Scientist: The target is an AbrB/MazE/SpoVT family DNA-binding domain-containing protein from Thermoprotei.

Target sequence: MKQKVLKEKRIRIRYSSAKPGQILINPSLAKELGIGEKAEIVVAGKKKFVFSVVLEDSVPSNAVYANTDFMKENGVADNSIATLRSA

Starting minibinder: PSERELRRVFRRYDISDRLIERLRAARGSAAAKKQVTNEVEDAWMEKNAGAPYAAFAEMQRAVRRFLQ

Modelled complex:
Amino acid sequence: MKQKVLKEKRIRIRYSSAKPGQILINPSLAKELGIGEKAEIVVAGKKKFVFSVVLEDSVPSNAVYANTDFMKENGVADNSIATLRSA
Amino acid sequence: PSERELRRVFRRYDISDRLIERLRAARGSAAAKKQVTNEVEDAWMEKNAGAPYAAFAEMQRAVRRFLQ
């Protein structure tokens, strides 16, 4: 059985003090996309990451917050557009 | 010709034509190009963030061609 079609959105990745294995997501955005404990980020259609989700009201609904050093090490610039979906 | 394509894309995705003038004014500066391109991307996402990646890519391509 194929899984259901997953909802996704284009969002900006913003550098933050979040832990390397985590991303911070607005609760409304997480609910909209059906995101629970884990989320998938795809950058430029080439690199895929899976993160533990932390819900945070202060995160803009068009962005996610990710660890600065982790993203730099992986060649992902601040303010990059990526695809967010449930993992 | 690139401006015509850009106007068609902006109309398709409901992006304000005023940003085309902003893009034109930005041609002389790499920093300005980046800033206005980010504004166009943000405007696109307001109404189209759930559209397929190909739709985003189409918009990005039109902007790059216009700024060449």

All structures and outcomes here are a model's predictions, plausible but untested by experiment.

What does Y53N do? The binder's Tyr53, in helix 4, just brushes the target's Arg10 and Ala44.

Colleague: The predicted effect is negative, so the starting design remains our template. Asn53 gains a hydrogen bond to Arg10, but that apparently does not make up for losing the large aromatic side chain.

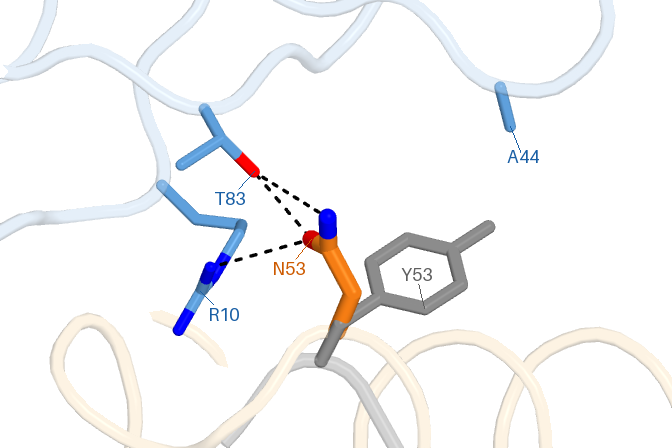
Y53N beside target Arg10, Ala44 and Thr83, with the old side chain gray, the new one orange and target residues blue. Only one of the repeated predictions is pictured each time, with dashes for its possible hydrogen bonds; the text follows the consensus of the predictions, so the two can differ.

Scientist: And D42L+A49V? Asp42 in helix 3 forms a salt bridge with target Arg12. Ala49, in the following loop, rests against target Lys9 and hydrogen-bonds to Arg10 through its backbone.

Colleague: This mutant is expected to be a much weaker binder, and the model cannot place it reliably. Leucine cannot form the salt bridge, and branched valine may crowd the loop. Either could be responsible.

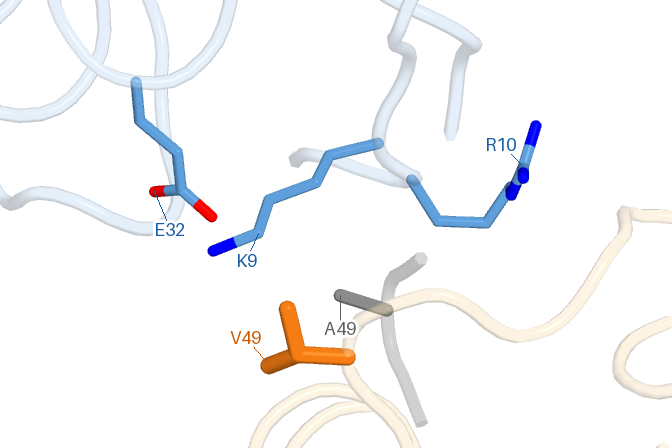
A49V overlaid on the template's pose, with target Lys9, Arg10 and Glu32.

Scientist: What about E41D+A49G? Glu41 in helix 3 also forms a salt bridge with target Arg12, and lies against Ile81.

Colleague: Predicted binding is about the same, and the template stays. Asp41 keeps Ile81 but loses the salt bridge. Gly49 gives up Lys9 while retaining the backbone-to-backbone hydrogen bond with Arg10, and the binder's Trp44 loses its packing against Arg10. Those lost contacts seem dispensable here.

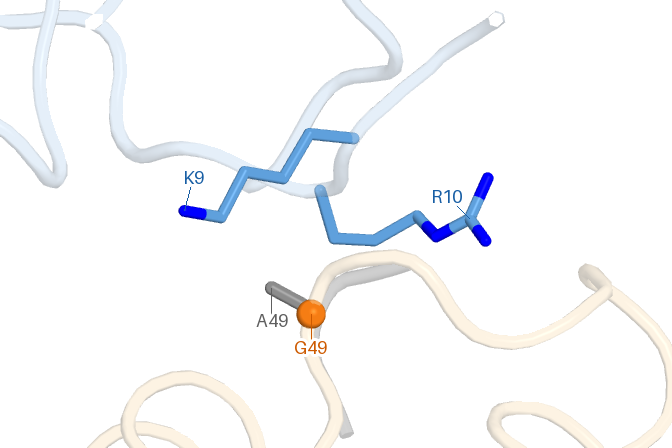
A49G beside target Lys9 and Arg10.

Scientist: How does F56Y fare? Phe56 in helix 4 sits against target Arg10 and Ile81.

Colleague: The modelled interface improves, and this becomes the template. Tyr56 touches the same residues, so the contacts do not explain the gain. A hydroxyl may suit the partly polar surroundings of an arginine.

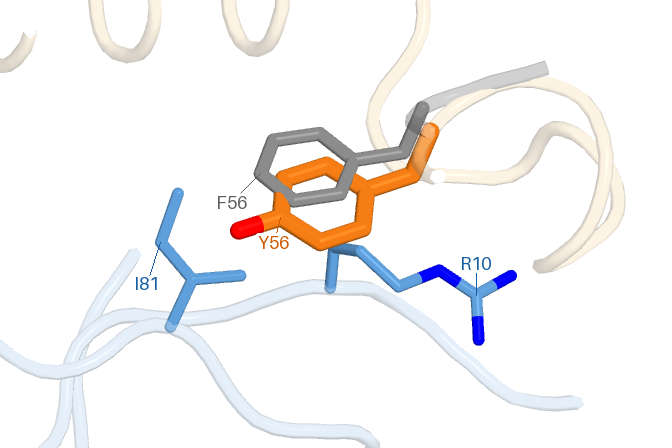
F56Y with target Arg10 and Ile81.

Scientist: What happens with A49Q+P52Y? Ala49 has its backbone bond to target Arg10, which Pro52, in the same loop, only grazes.

Colleague: The pair is predicted to weaken binding sharply, leaving no dependable binding mode. Both substitutions add bulk, and one removes proline's rigidity, so the loop may no longer fit against the target's strand.

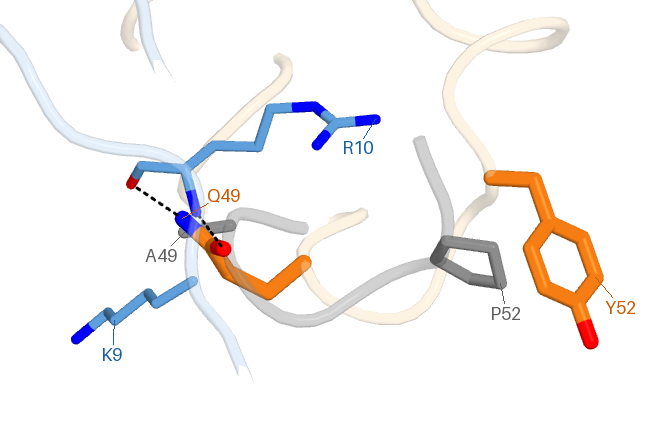
A49Q+P52Y near target Lys9 and Arg10.

Scientist: And P52R+Y53F? Besides Pro52's light contact, Tyr53 now skims target Glu8, Arg10, Ala44, Gly45 and Thr83.

Colleague: It is expected to reduce affinity, so we keep the template. Arg52 still grazes Arg10, and Phe53 loses touch with target Ala44 and Gly45, although the binder's Glu41 gains packing against Arg12. The cost could come from the missing hydroxyl, the lost proline or a positive charge near Arg10.

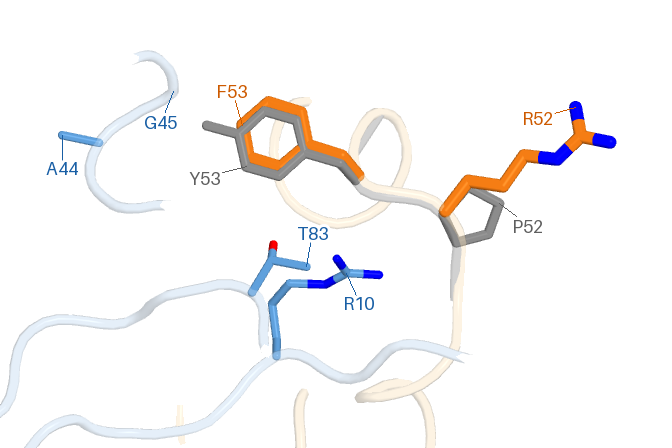
P52R+Y53F with target Arg10, Ala44, Gly45 and Thr83.

Scientist: What of E41F+M45L? Glu41 contacts target Arg12 and Ile81, while Met45, a turn along helix 3, lies against Arg10, Arg12 and Ile81.

Colleague: This is expected to be a stronger binder, and both substitutions enter the template. Phe41 gives up the salt bridge but stays against Ile81, and Leu45 keeps methionine's partners. Together they may cover Ile81 with a better hydrophobic surface, though neither can be credited alone.

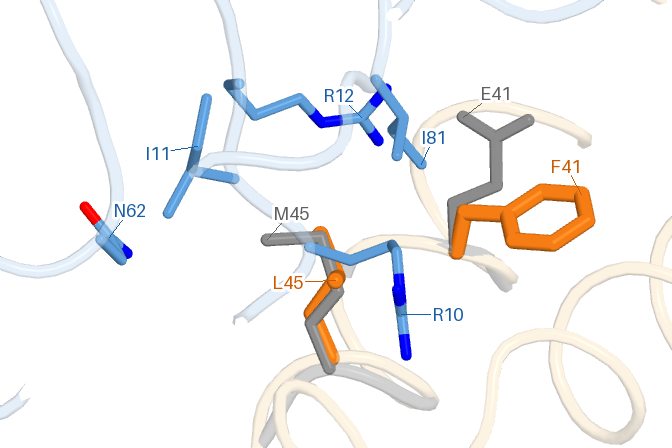
E41F+M45L with target Arg10, Ile11, Arg12, Asn62 and Ile81.

Scientist: How about P52I+Y53E? Both original residues touch target Arg10 lightly, and Tyr53 also reaches Glu8, Ala44 and Thr83.

Colleague: The modelled interface deteriorates severely, and the binder's position becomes uncertain. Losing both the proline and the aromatic ring may unsettle the start of helix 4, and glutamate could be repelled by target Glu8.

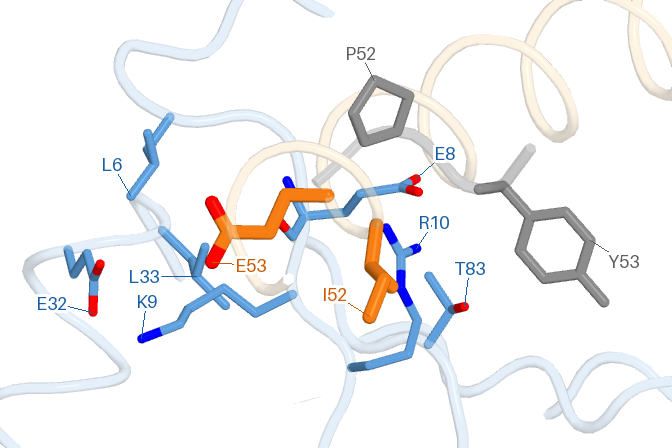
P52I+Y53E overlaid on the template's pose, with target residues including Glu8, Lys9, Arg10 and Thr83.

Scientist: And G50S+A51L, in the loop? Gly50 brushes target Glu8, Lys9 and Arg10, and Ala51's backbone hydrogen-bonds to Arg10.

Colleague: The predicted effect is positive, so both are carried forward. Ser50 adds a faint contact with target Glu32, and Leu51 keeps the backbone bond. So small a change in contacts hardly explains the gain; perhaps the pair steadies the loop.

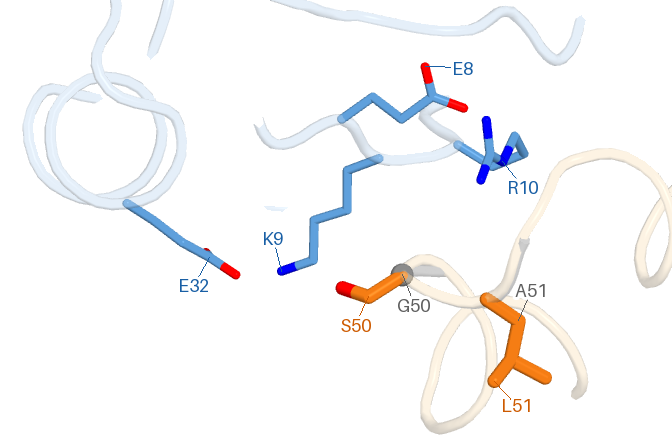
G50S+A51L with target Glu8, Lys9, Arg10 and Glu32.

Scientist: What does D17A+A49S give? Asp17 in helix 2 has no lasting contact with the target. Ala49 now rests against Lys9 and Arg10 and retains its backbone bond.

Colleague: The predicted effect is neutral, and the template is unchanged. Ala17 stays clear of the target. Ser49 loses Lys9 but keeps both packing and backbone bonding with Arg10, suggesting that a small residue suffices.

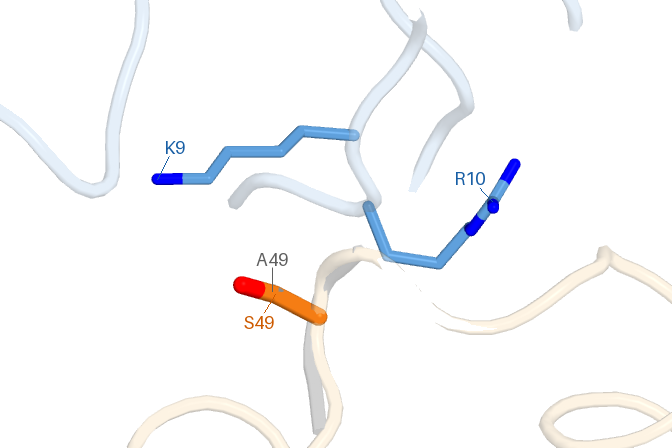
A49S next to target Lys9 and Arg10.

Scientist: And N48F? Asn48, at the end of helix 3, makes no consistent target contact.

Colleague: It is predicted to weaken binding greatly, with no trustworthy placement of the binder. Target contacts offer no explanation. Asparagine often supports the turn out of a helix, so phenylalanine may distort the loop that follows.

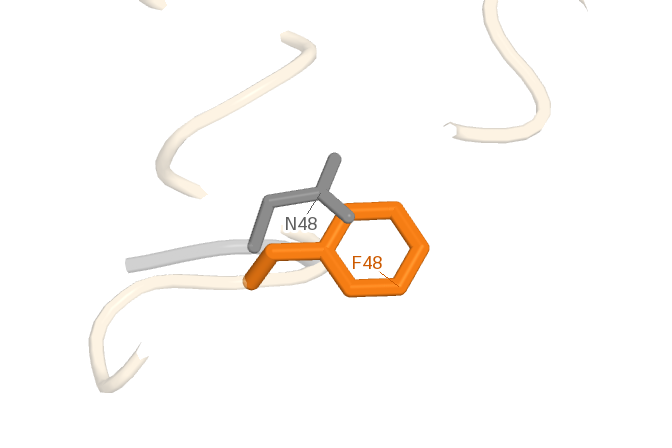
N48F overlaid on the template's pose, with no target residue close enough to draw.

Scientist: What about A49I+Y53I? Ala49 lies against target Lys9 and Arg10, and Tyr53 skims the patch around Ala44 and Thr83.

Colleague: This is expected to reduce affinity drastically, and the model finds no convincing arrangement. Valine, glutamine and isoleucine at 49 all accompany large losses, which suggests limited room. Each comes with another substitution, however, and here the loss of Tyr53 could also matter.

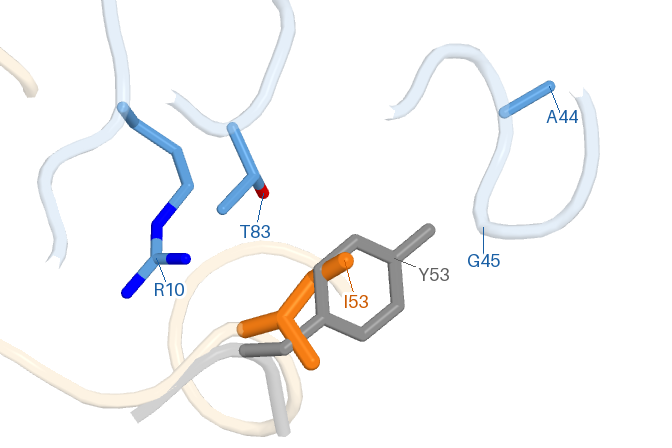
Y53I overlaid on the template's pose, with target Arg10, Ala44, Gly45 and Thr83.

Scientist: How does E21D do? Glu21 in helix 2 sits away from the target.

Colleague: Expected affinity is essentially unchanged, so it is not adopted. Asp21 preserves the charge and also stays outside the interface.

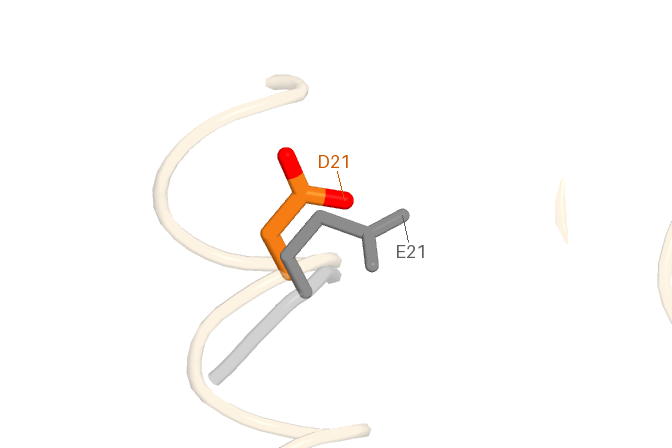
E21D, with no target residue near enough to show.

Scientist: And N38W+W44G, both in helix 3? Asn38 hydrogen-bonds to the backbone of target Arg12, and Trp44 leans on Arg10.

Colleague: The predicted effect is strongly negative, and the complex is no longer well defined. Tryptophan at 38 may be too bulky to preserve that bond, while glycine at 44 removes the ring and may loosen the helix. Their contributions cannot be separated.

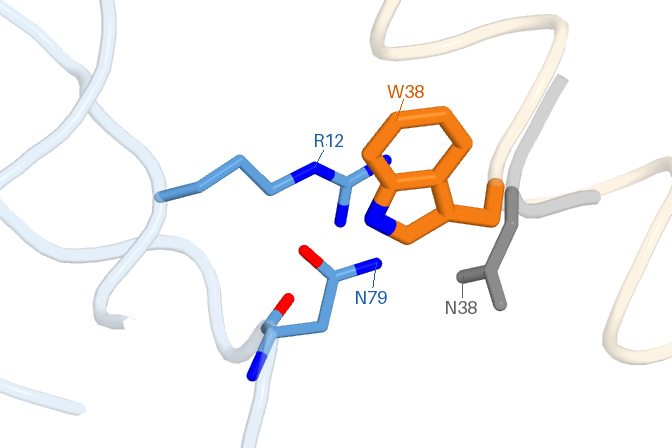
N38W overlaid on the template's pose, with target Arg12 and Asn79.

Scientist: What about D14G? Asp14 is a loop residue with no persistent target contact.

Colleague: The modelled interface is about as good as before, and the template stands. Gly14 makes no steady contact either, and this loop seems to tolerate the added flexibility.

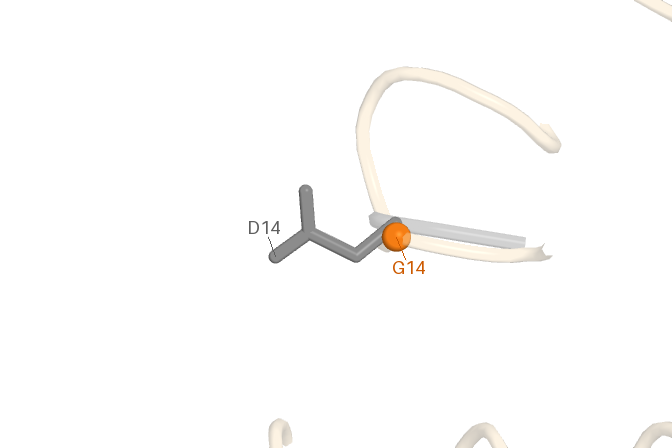
D14G, with no target residue within drawing range.

Scientist: And F66V? Phe66 lies near the end of helix 4, off the interface.

Colleague: Predicted binding hardly moves, so Phe66 stays. Val66 is also out of contact, which probably explains why the smaller side chain is tolerated.

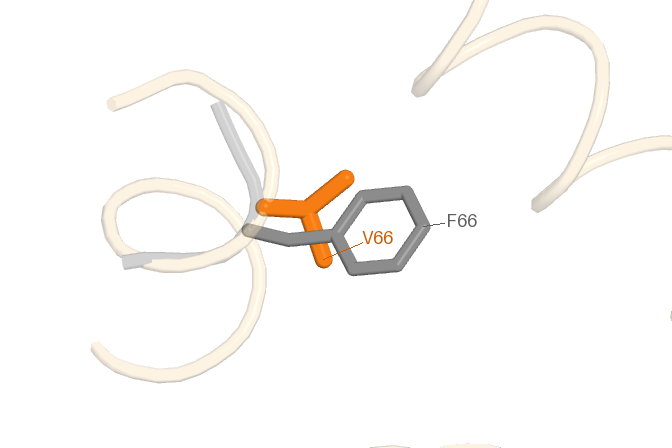
F66V, with no nearby target residue to display.

Scientist: What does Y53N do in the present template? Tyr53 lightly touches target Glu8, Arg10, Ala44, Gly45 and Thr83.

Colleague: The modelled interface deteriorates again, and Tyr53 is retained. Asn53 loses target Ala44 and Gly45, though the binder's Ala49 gains a backbone hydrogen bond to Arg10. Tyrosine's broad, light coverage may be worth more than an extra bond.

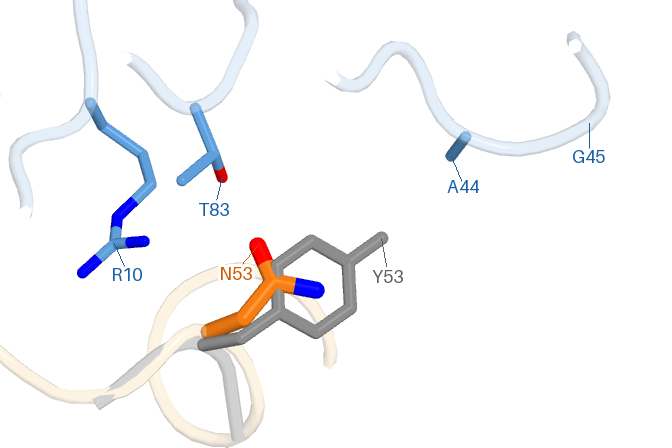
Y53N with target Arg10, Ala44, Gly45 and Thr83.

Scientist: And A49S+F66V? Ala49 contacts target Lys9 and Arg10, while Phe66 has no steady partner there.

Colleague: No real change in affinity is predicted, and neither is kept. Ser49 again loses Lys9 but holds on to Arg10, and Val66 remains remote. Since F66V alone is neutral, serine appears to be tolerated.

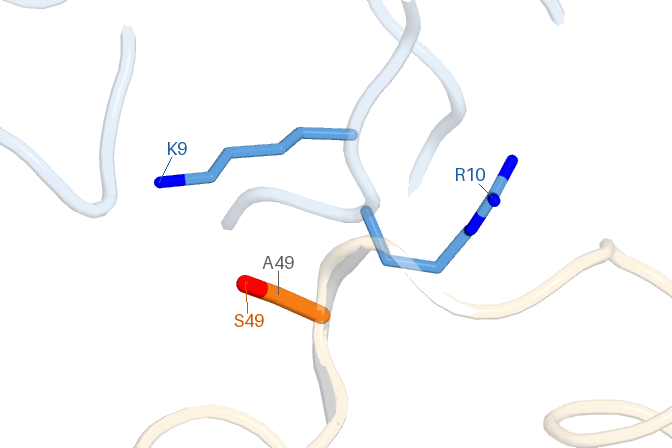
A49S alongside target Lys9 and Arg10.

Scientist: Which design comes out best?

Colleague: The one carrying E41F+M45L+G50S+A51L+F56Y. It is expected to be a far stronger binder than the starting design, and its interface is modelled with confidence.

Its sequence is: PSERELRRVFRRYDISDRLIERLRAARGSAAAKKQVTNEVFDAWLEKNASLPYAAYAEMQRAVRRFLQ

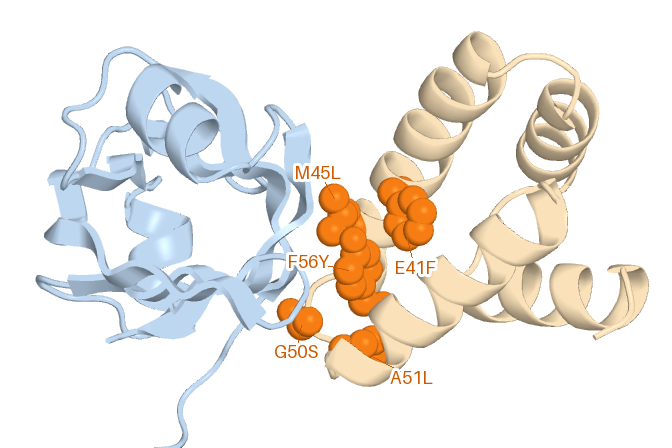
The final complex, with the target pale blue, the binder pale orange and side chains that differ from the start as orange spheres.

Scientist: So what does this target want from a binder?

Colleague: The predictions favor covering its Arg10, Arg12 and Ile81. On the binder, hydrophobic Phe41 and Leu45 meet Ile81, with Tyr56 preferred to phenylalanine beside them. Trp44, Leu45 and Tyr56 lie against Arg10. Polar Asn38 and acidic Asp42 engage Arg12, though neither is varied alone, while a salt bridge from position 41 appears unnecessary.

The loop holds Arg10 through backbone hydrogen bonds at 49 and 51. The predictions favor a small residue at 49, Ser50 together with Leu51, and keeping Asn48, Pro52 and Tyr53. They argue against phenylalanine at 48 and asparagine at 53 and, less certainly because the substitutions come in pairs, against bulk at 49 or replacing the residues at 38, 42 and 44. The changes tried at the distant positions 14, 17, 21 and 66 make little predicted difference.